The starting design is a nanobody that lies against the strands of a putative polyhydroxyalkanoic acid system protein from Candidatus Accumulibacter, using all three CDR loops and part of its framework. Every structure and outcome here comes from computational prediction rather than measurement.

Target: MSDISIRRQHGKTRAEARASAEHMASELQDEFDLDYVWDGDVMTFKRPGIVGELVLDKQEVTLDISLGLMLFALKPTIEREAHRFFDENFPA

Starting design: DVQLQASGGGSVQAGGSLRLSCVASQNVSSFSSTGWYRQVPGSQRERVALILGDRPLYAGSVEGRFTISRDNAKNSIYLQMNNLKPEDSAVYYCRALGDDVYWGQGTQVTVSS

Structure prediction before any mutation:
Amino acid sequence: MSDISIRRQHGKTRAEARASAEHMASELQDEFDLDYVWDGDVMTFKRPGIVGELVLDKQEVTLDISLGLMLFALKPTIEREAHRFFDENFPA
Amino acid sequence: DVQLQASGGGSVQAGGSLRLSCVASQNVSSFSSTGWYRQVPGSQRERVALILGDRPLYAGSVEGRFTISRDNAKNSIYLQMNNLKPEDSAVYYCRALGDDVYWGQGTQVTVSS
Repeated sequence: MSDISIRRQHGKTRAEARASAEHMASELQDEFDLDYVWDGDVMTFKRPGIVGELVLDKQEVTLDISLGLMLFALKPTIEREAHRFFDENFPA
Repeated sequence: DVQLQASGGGSVQAGGSLRLSCVASQNVSSFSSTGWYRQVPGSQRERVALILGDRPLYAGSVEGRFTISRDNAKNSIYLQMNNLKPEDSAVYYCRALGDDVYWGQGTQVTVSS
């Protein structure tokens, strides 16, 4: 069960989608101190209070984020930032 | 600490079916995602199927042939594999995302032509 879920068709090649996800992950790491790892076409990212996954499919990218109780009050801010990063890296 | 126990692998001829099972040591509904990966020697693990929240996502190579499901009463995740092909031969691993990524031990699937 996720607190934030964003799905988007990306219209990119596999390599382009991977590069966009890497850029977004780098920005998330810099701004929110998130660590990330890839397992195939799935990126998992985490820090205390935040766990998320980004799944790259051929035509669609999905981002799910779960928040712990200490960060739940920041959900509107985190969701707004997640949409901003998505719009920058996977424009509609 | 999370433990995942995978089973159900074996040998079948092409066109056959197998059902993989993965039993978790805690409530499977508490995971952010659960699923199955596979690996052939010399390659990286690849996603086969994943339940993300409540939505199943499949790799293109298995879509329409494999079905992932979850049974909360049995703390289990299943992969029904139909119309198996030789290229489906691999070690299959169940995976869960909780506070970290957890992997089960592999179960071998061998599909002969």

Numbering is sequential along each chain, not by an antibody scheme. Each variant is built on the incumbent, the best design so far, and compared with it.

## Position 57

Leu57 in CDR2 rests on the target's Val55. Is L57A a predicted improvement or a regression?

Neither; it performs on par. Ala57 only grazes the target's Asp57, while the binder's CDR1 gains contacts and its Leu52 loses some, so these shifts may offset each other.

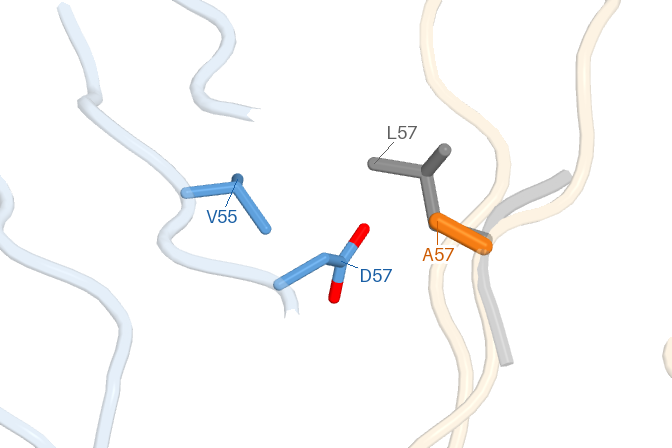
L57A near target Val55 and Asp57, with the old side chain gray, the new one orange and target residues blue. Dashes in these pictures mark polar contacts in a single prediction; the text counts only contacts that most of the models share.

## Position 58

Tyr58 in CDR2 brushes the target's Asp57. Which is predicted to bind more strongly, Y58E or the incumbent?

They look equivalent. Glu58 makes no lasting contact, suggesting a peripheral position.

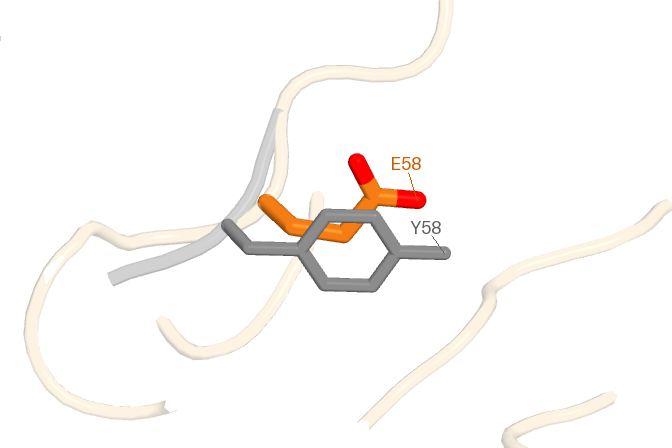
L57's neighbouring site with the Y58E mutation, with no target residue close enough to draw.

## Position 50

Leu50 in CDR2 sits against the target's Val42. Is L50R predicted to be the better binder?

No, far worse, and the model finds no reliable pose. A long, charged side chain probably suits this nonpolar patch poorly.

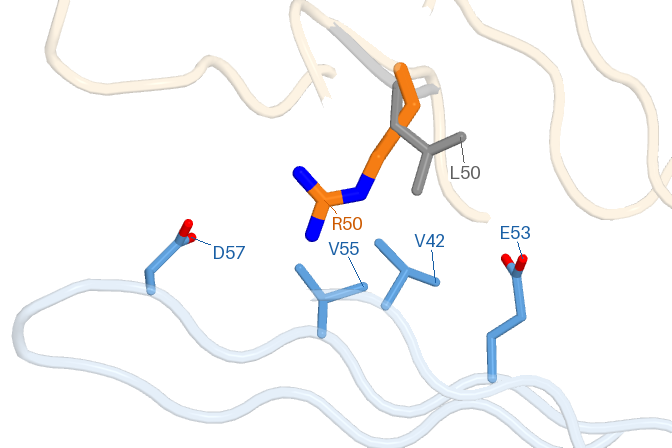
L50R overlaid on the earlier pose, with target Val42, Glu53, Val55 and Asp57.

## Position 53

Gly53 in CDR2 lightly touches the target's Met1 and Asp64. Does G53S raise or lower predicted binding?

Neither. Ser53 hydrogen-bonds to the target's Ser2 and Asp64, so there seems to be room for a side chain, but these bonds bring no clear gain.

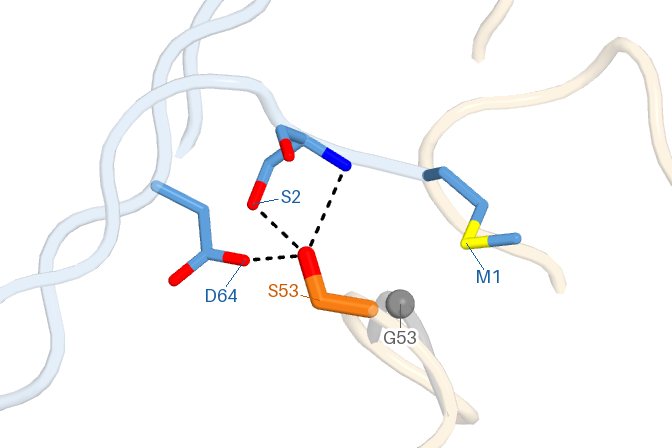
G53S with target Met1, Ser2 and Asp64.

## Position 32

Ser32 in CDR1 hydrogen-bonds to the target's Ser66. Which ranks higher in predicted binding, S32D or the incumbent?

The incumbent, by far; the variant has no dependable pose. Repulsion from the target's nearby Asp64 and Glu53 is a plausible cause.

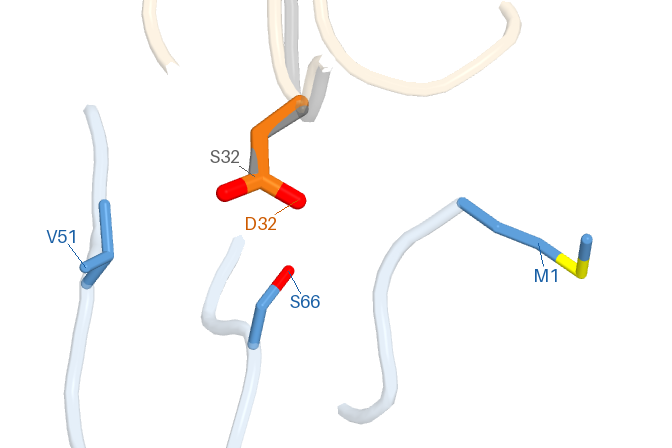
S32D overlaid on the earlier pose, with target Met1, Val51 and Ser66.

## Position 100

Asp100 in CDR3 forms a salt bridge with the target's Lys46. Is D100Q expected to bind better?

No, comparably. Gln100 only brushes the lysine, so the bridge appears dispensable.

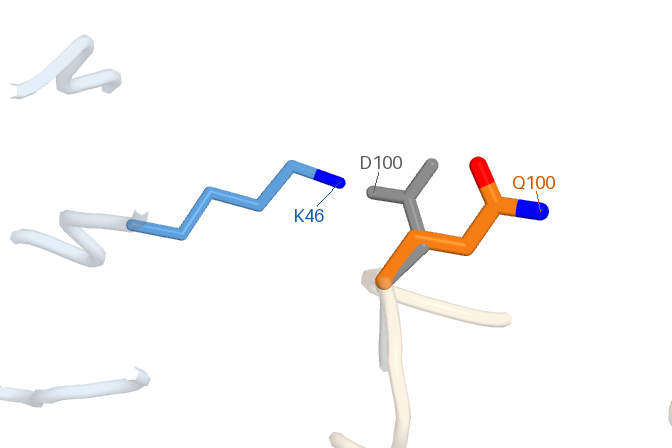
D100Q with target Lys46.

## Positions 50 and 97

Leu50 contacts the target's Val42, and Leu97 in CDR3 lies on its Thr44, Val51 and Glu53. Is L50T with L97P a predicted improvement or a regression?

A large regression, with no convincing pose. Threonine offers less nonpolar surface and proline may distort CDR3; either could be responsible.

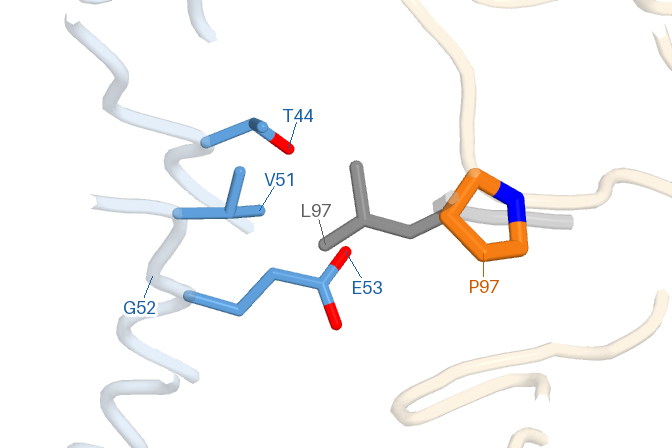
L97P overlaid on the earlier pose, with target Thr44, Val51, Gly52 and Glu53.

## Position 32 again

S32T adds a methyl group to the serine that bonds to the target's Ser66. Which is predicted to bind more strongly, variant or incumbent?

The variant, which becomes the incumbent. Thr32 keeps the bond, and the binder's Ser29 and Phe31 gain backbone hydrogen bonds to the target's Met1, though some packing elsewhere is lost. The branched side chain may steady CDR1.

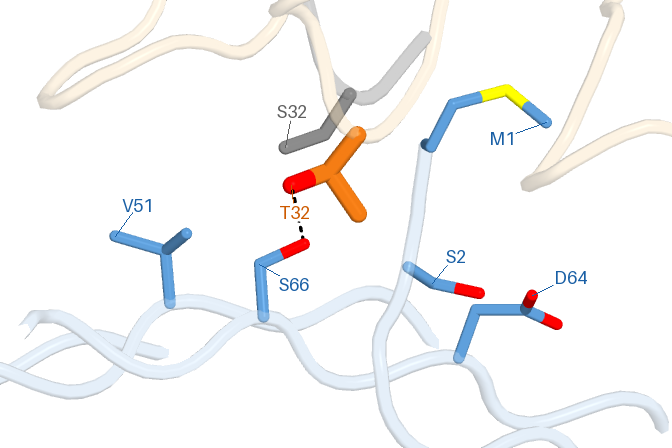
S32T with target Met1, Ser2, Val51, Asp64 and Ser66.

## Positions 53 and 99

Gly53 skims the target's Met1, Ser2 and Asp64, while Asp99 in CDR3 skims its Lys46 and Val51. Is G53H with D99S predicted to bind better?

Yes, and both mutations carry forward. His53 lies against the target's Asp64 and hydrogen-bonds to it and Ser5; Ser99 just brushes Val51. The binder's Thr32 switches its bond from Ser66 to the Ser2 backbone. Histidine's reach could explain the gain, but neither mutation is tested alone.

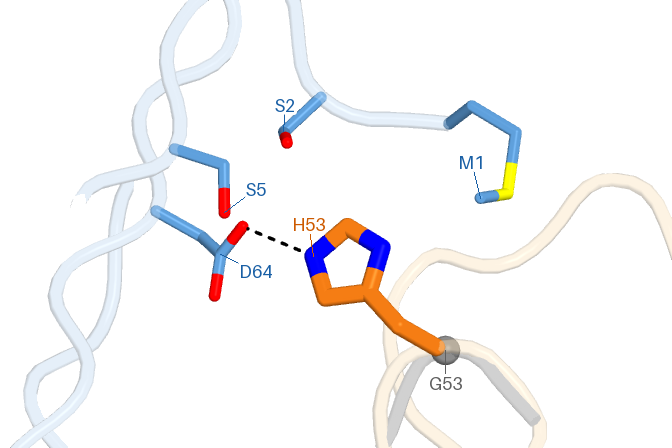
G53H with target Met1, Ser2, Ser5 and Asp64, the old binder overlaid on the new pose.

## Positions 33 and 52

Ser33 in CDR1 hydrogen-bonds to the target's Glu53, and Leu52 in CDR2 covers its Val55 and Thr62. Does S33H with L52R help or hurt predicted binding?

It hurts greatly. His33 bonds to the target's Asp64 and Arg52 to its Thr62, but the original Glu53 bond and Val55 contact disappear. The larger pair may crowd the interface, since the binder's Thr32 also loses its hold on Ser2 and Asp64.

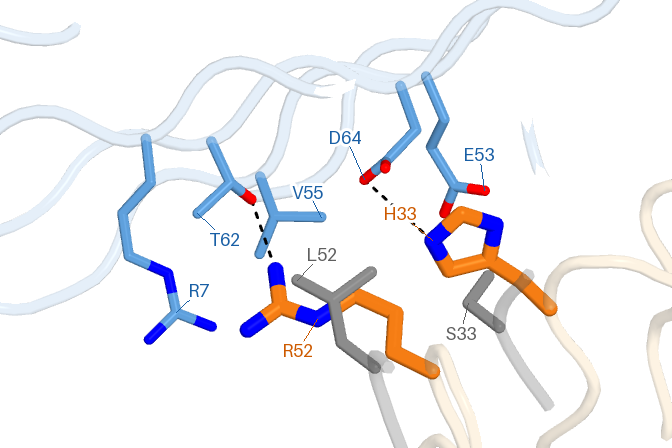
L52R and S33H with target Arg7, Glu53, Val55, Thr62 and Asp64.

## Positions 32 and 50

Thr32 bonds to the target's Ser2 backbone and rests on Ser2 and Asp64; Leu50 now only grazes Val42. Which has stronger predicted binding, T32H with L50M or the incumbent?

The incumbent. His32 bonds to the target's Asp64 and Ser66, and Met50 meets Val55, but CDR1 loses its backbone bonds to Met1 and Ser2. That loss may matter, though the mutations cannot be separated.

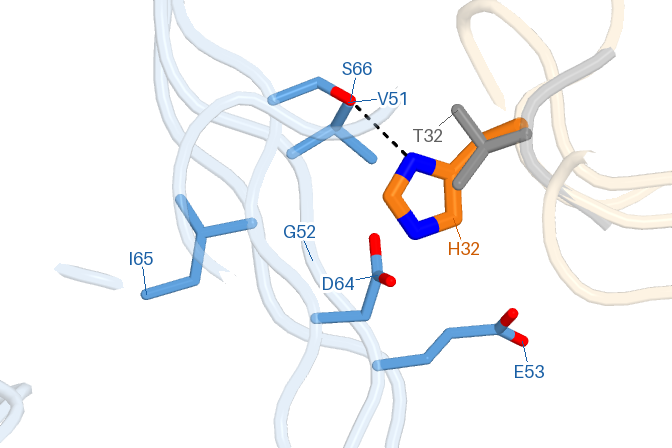
T32H with target Val51, Gly52, Glu53, Asp64, Ile65 and Ser66, the old binder overlaid on the new pose.

## Positions 52 and 98

Leu52 covers the target's Val55 and Thr62, and Gly98 in CDR3 skims its Val51 and Ser66. Is L52I with G98A the better predicted binder?

No, it is worse. Ile52 keeps Val55 but loses Thr62, while Ala98 touches what glycine did. Poorer packing or an altered loop could each be the cause.

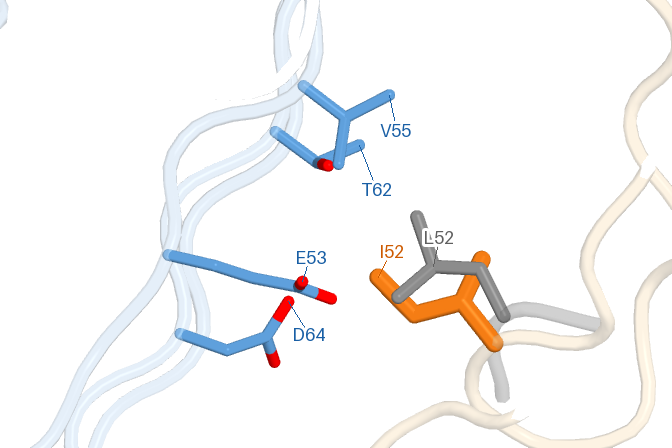
L52I with target Glu53, Val55, Thr62 and Asp64.

## Position 55

Arg55 in CDR2 forms a salt bridge with the target's Glu60 and lies against its like-charged Arg7. Is R55Q a predicted improvement or a regression?

Neither. Gln55 merely brushes Arg7, so losing the attraction may be balanced by relieving the repulsion.

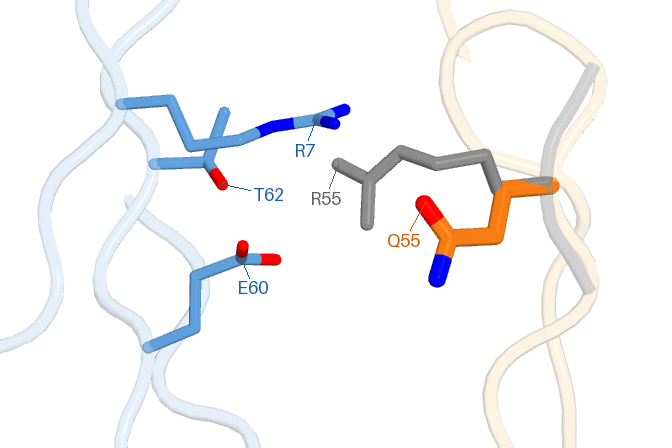
R55Q with target Arg7, Glu60 and Thr62.

## Position 55 again

R55H puts a ring in place of the same arginine, beside the target's Arg7 and Glu60. Which is expected to bind more strongly, variant or incumbent?

The incumbent, by a wide margin. His55 bonds to Arg7, and CDR1's contacts rearrange, losing backbone bonds to the target's Met1 and Ser2. Glutamine also gives up the salt bridge, so this rearrangement is the likelier explanation.

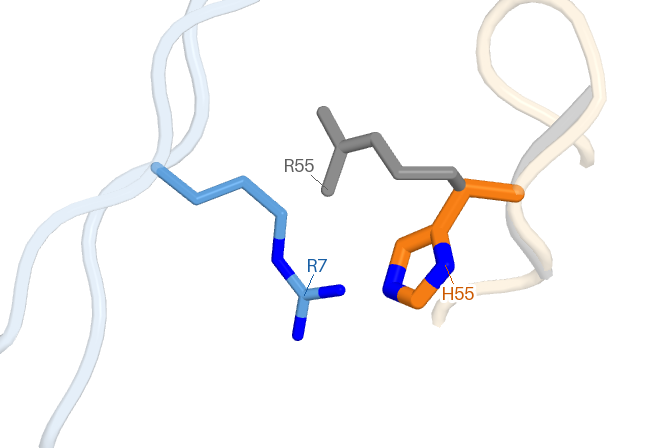
R55H with target Arg7, the old binder overlaid on the new pose.

## Position 30

Ser30 in CDR1 makes a backbone-to-backbone hydrogen bond with the target's Met1. Is S30W predicted to bind better?

No, about equally. Trp30 keeps the bond, which needs no particular side chain.

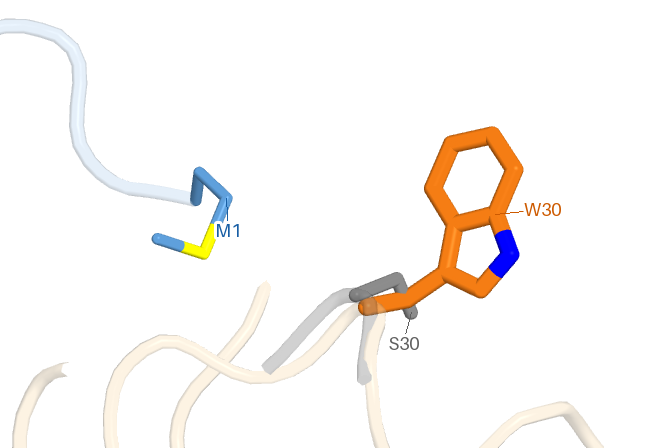
S30W with target Met1.

## Position 98

Gly98 sits lightly against the target's Val51 and Ser66. Does G98S improve or weaken predicted binding?

It weakens it sharply. Ser98 only grazes Val51, a change too small to explain the drop. CDR3 may need glycine's backbone freedom, which would also fit the variant containing G98A.

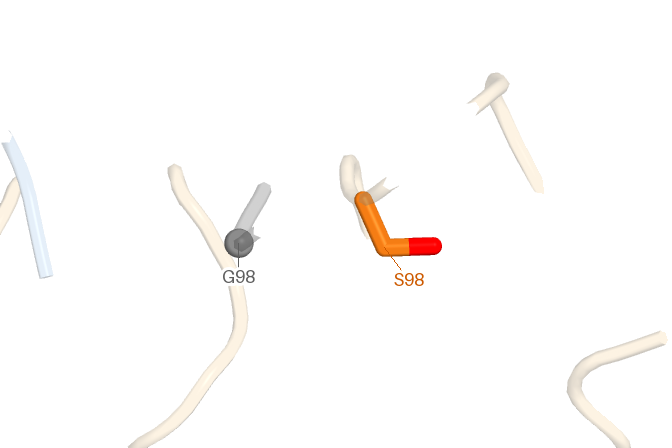
G98S, with no target residue close enough to draw.

## Position 32 revisited

Thr32 holds the target's Ser2 backbone and rests on Ser2 and Asp64. Which leads in predicted binding, T32K or the incumbent?

The incumbent. Lys32 reaches the target's Met1, Ser2 and Ser66 without forming a salt bridge. The binder's Ser30 and His53 lose bonds to Met1 and Ser5 respectively, suggesting that the long chain disturbs its neighbours.

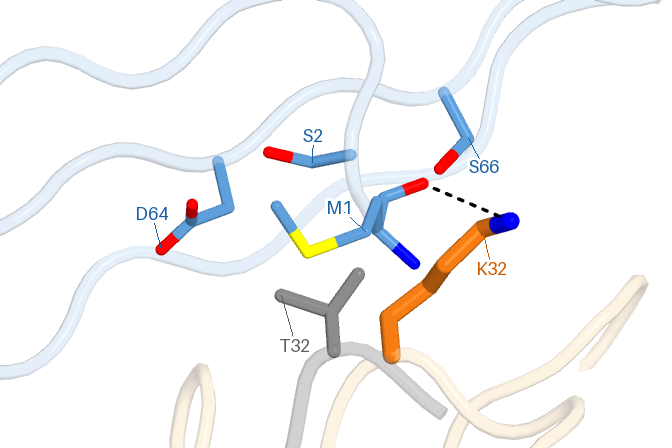
T32K with target Met1, Ser2, Asp64 and Ser66.

## Position 97

Leu97 now rests only on the target's Glu53. Is L97F predicted to be the better binder?

Yes, and it becomes the incumbent. Phe97 spreads across the target's Val51, Gly52, Glu53 and Asp64, and the binder's Gly98 backbone gains a bond to Ser66. The flat ring probably fills space left open by the target's glycine.

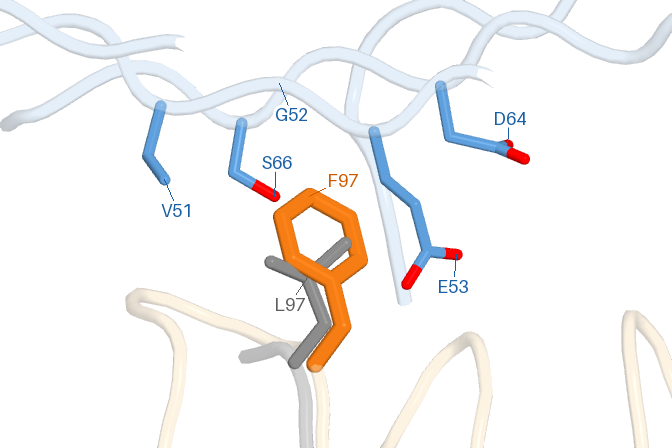
L97F with target Val51, Gly52, Glu53, Asp64 and Ser66.

## Positions 32 and 33

Thr32 bonds to the target's Ser2 backbone and contacts Asp64; Ser33 bonds to its Glu53. Is T32S with S33L a predicted improvement or a regression?

A large regression. Both new residues make only glancing contact, and both hydrogen bonds vanish. Leucine cannot donate a side-chain bond to glutamate, and serine undoes an earlier gain, so both may contribute.

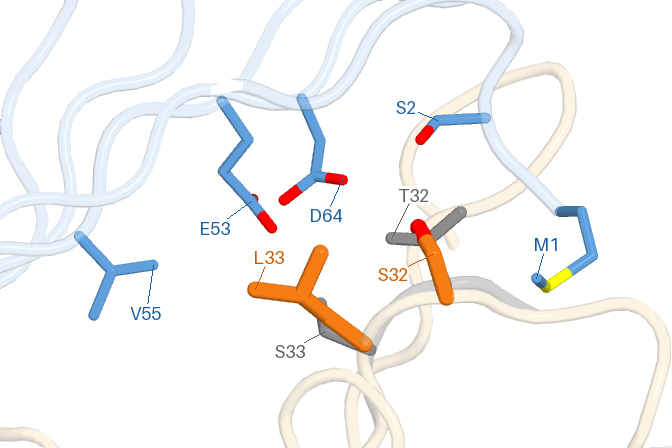
T32S and S33L with target Met1, Ser2, Glu53, Val55 and Asp64.

## The resulting design

The best design carries S32T, G53H, D99S and L97F. Its modelled interface is confident, and it is predicted to bind far better than the start.

Final design: DVQLQASGGGSVQAGGSLRLSCVASQNVSSFTSTGWYRQVPGSQRERVALILHDRPLYAGSVEGRFTISRDNAKNSIYLQMNNLKPEDSAVYYCRAFGSDVYWGQGTQVTVSS

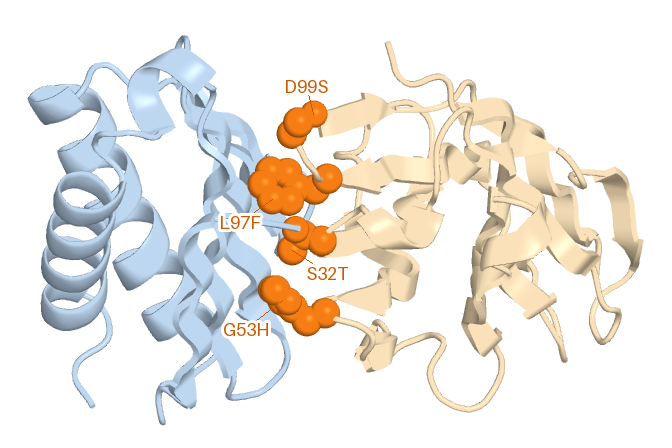
The final complex, with the target pale blue, the binder pale orange and side chains that differ from the start as orange spheres.

The predictions favor an aromatic ring at binder position 97, over the target's Val51 to Glu53, with glycine kept at 98. They favor threonine at 32, near the target's first residues, and histidine at 53, reaching Ser5 and Asp64, although that histidine is tested only alongside Ser99. Serine at 33, bonded to the target's Glu53, and leucines at 50 and 52, on its Val55, appear worth keeping, with the evidence coming mostly from paired mutations. The binder's Arg45, Arg47 and Arg95 form salt bridges with the target's Asp39, Asp57 and Glu53 respectively, but go untested.

Binder positions 30, 57, 58 and 100 each tolerate the substitution tried, and 55 accepts glutamine. The predictions disfavor charge or bulk at 32, arginine at 50, histidine at 55 and serine at 98. New hydrogen bonds alone are a poor guide, especially when they come at the cost of CDR1's hold on the target's backbone.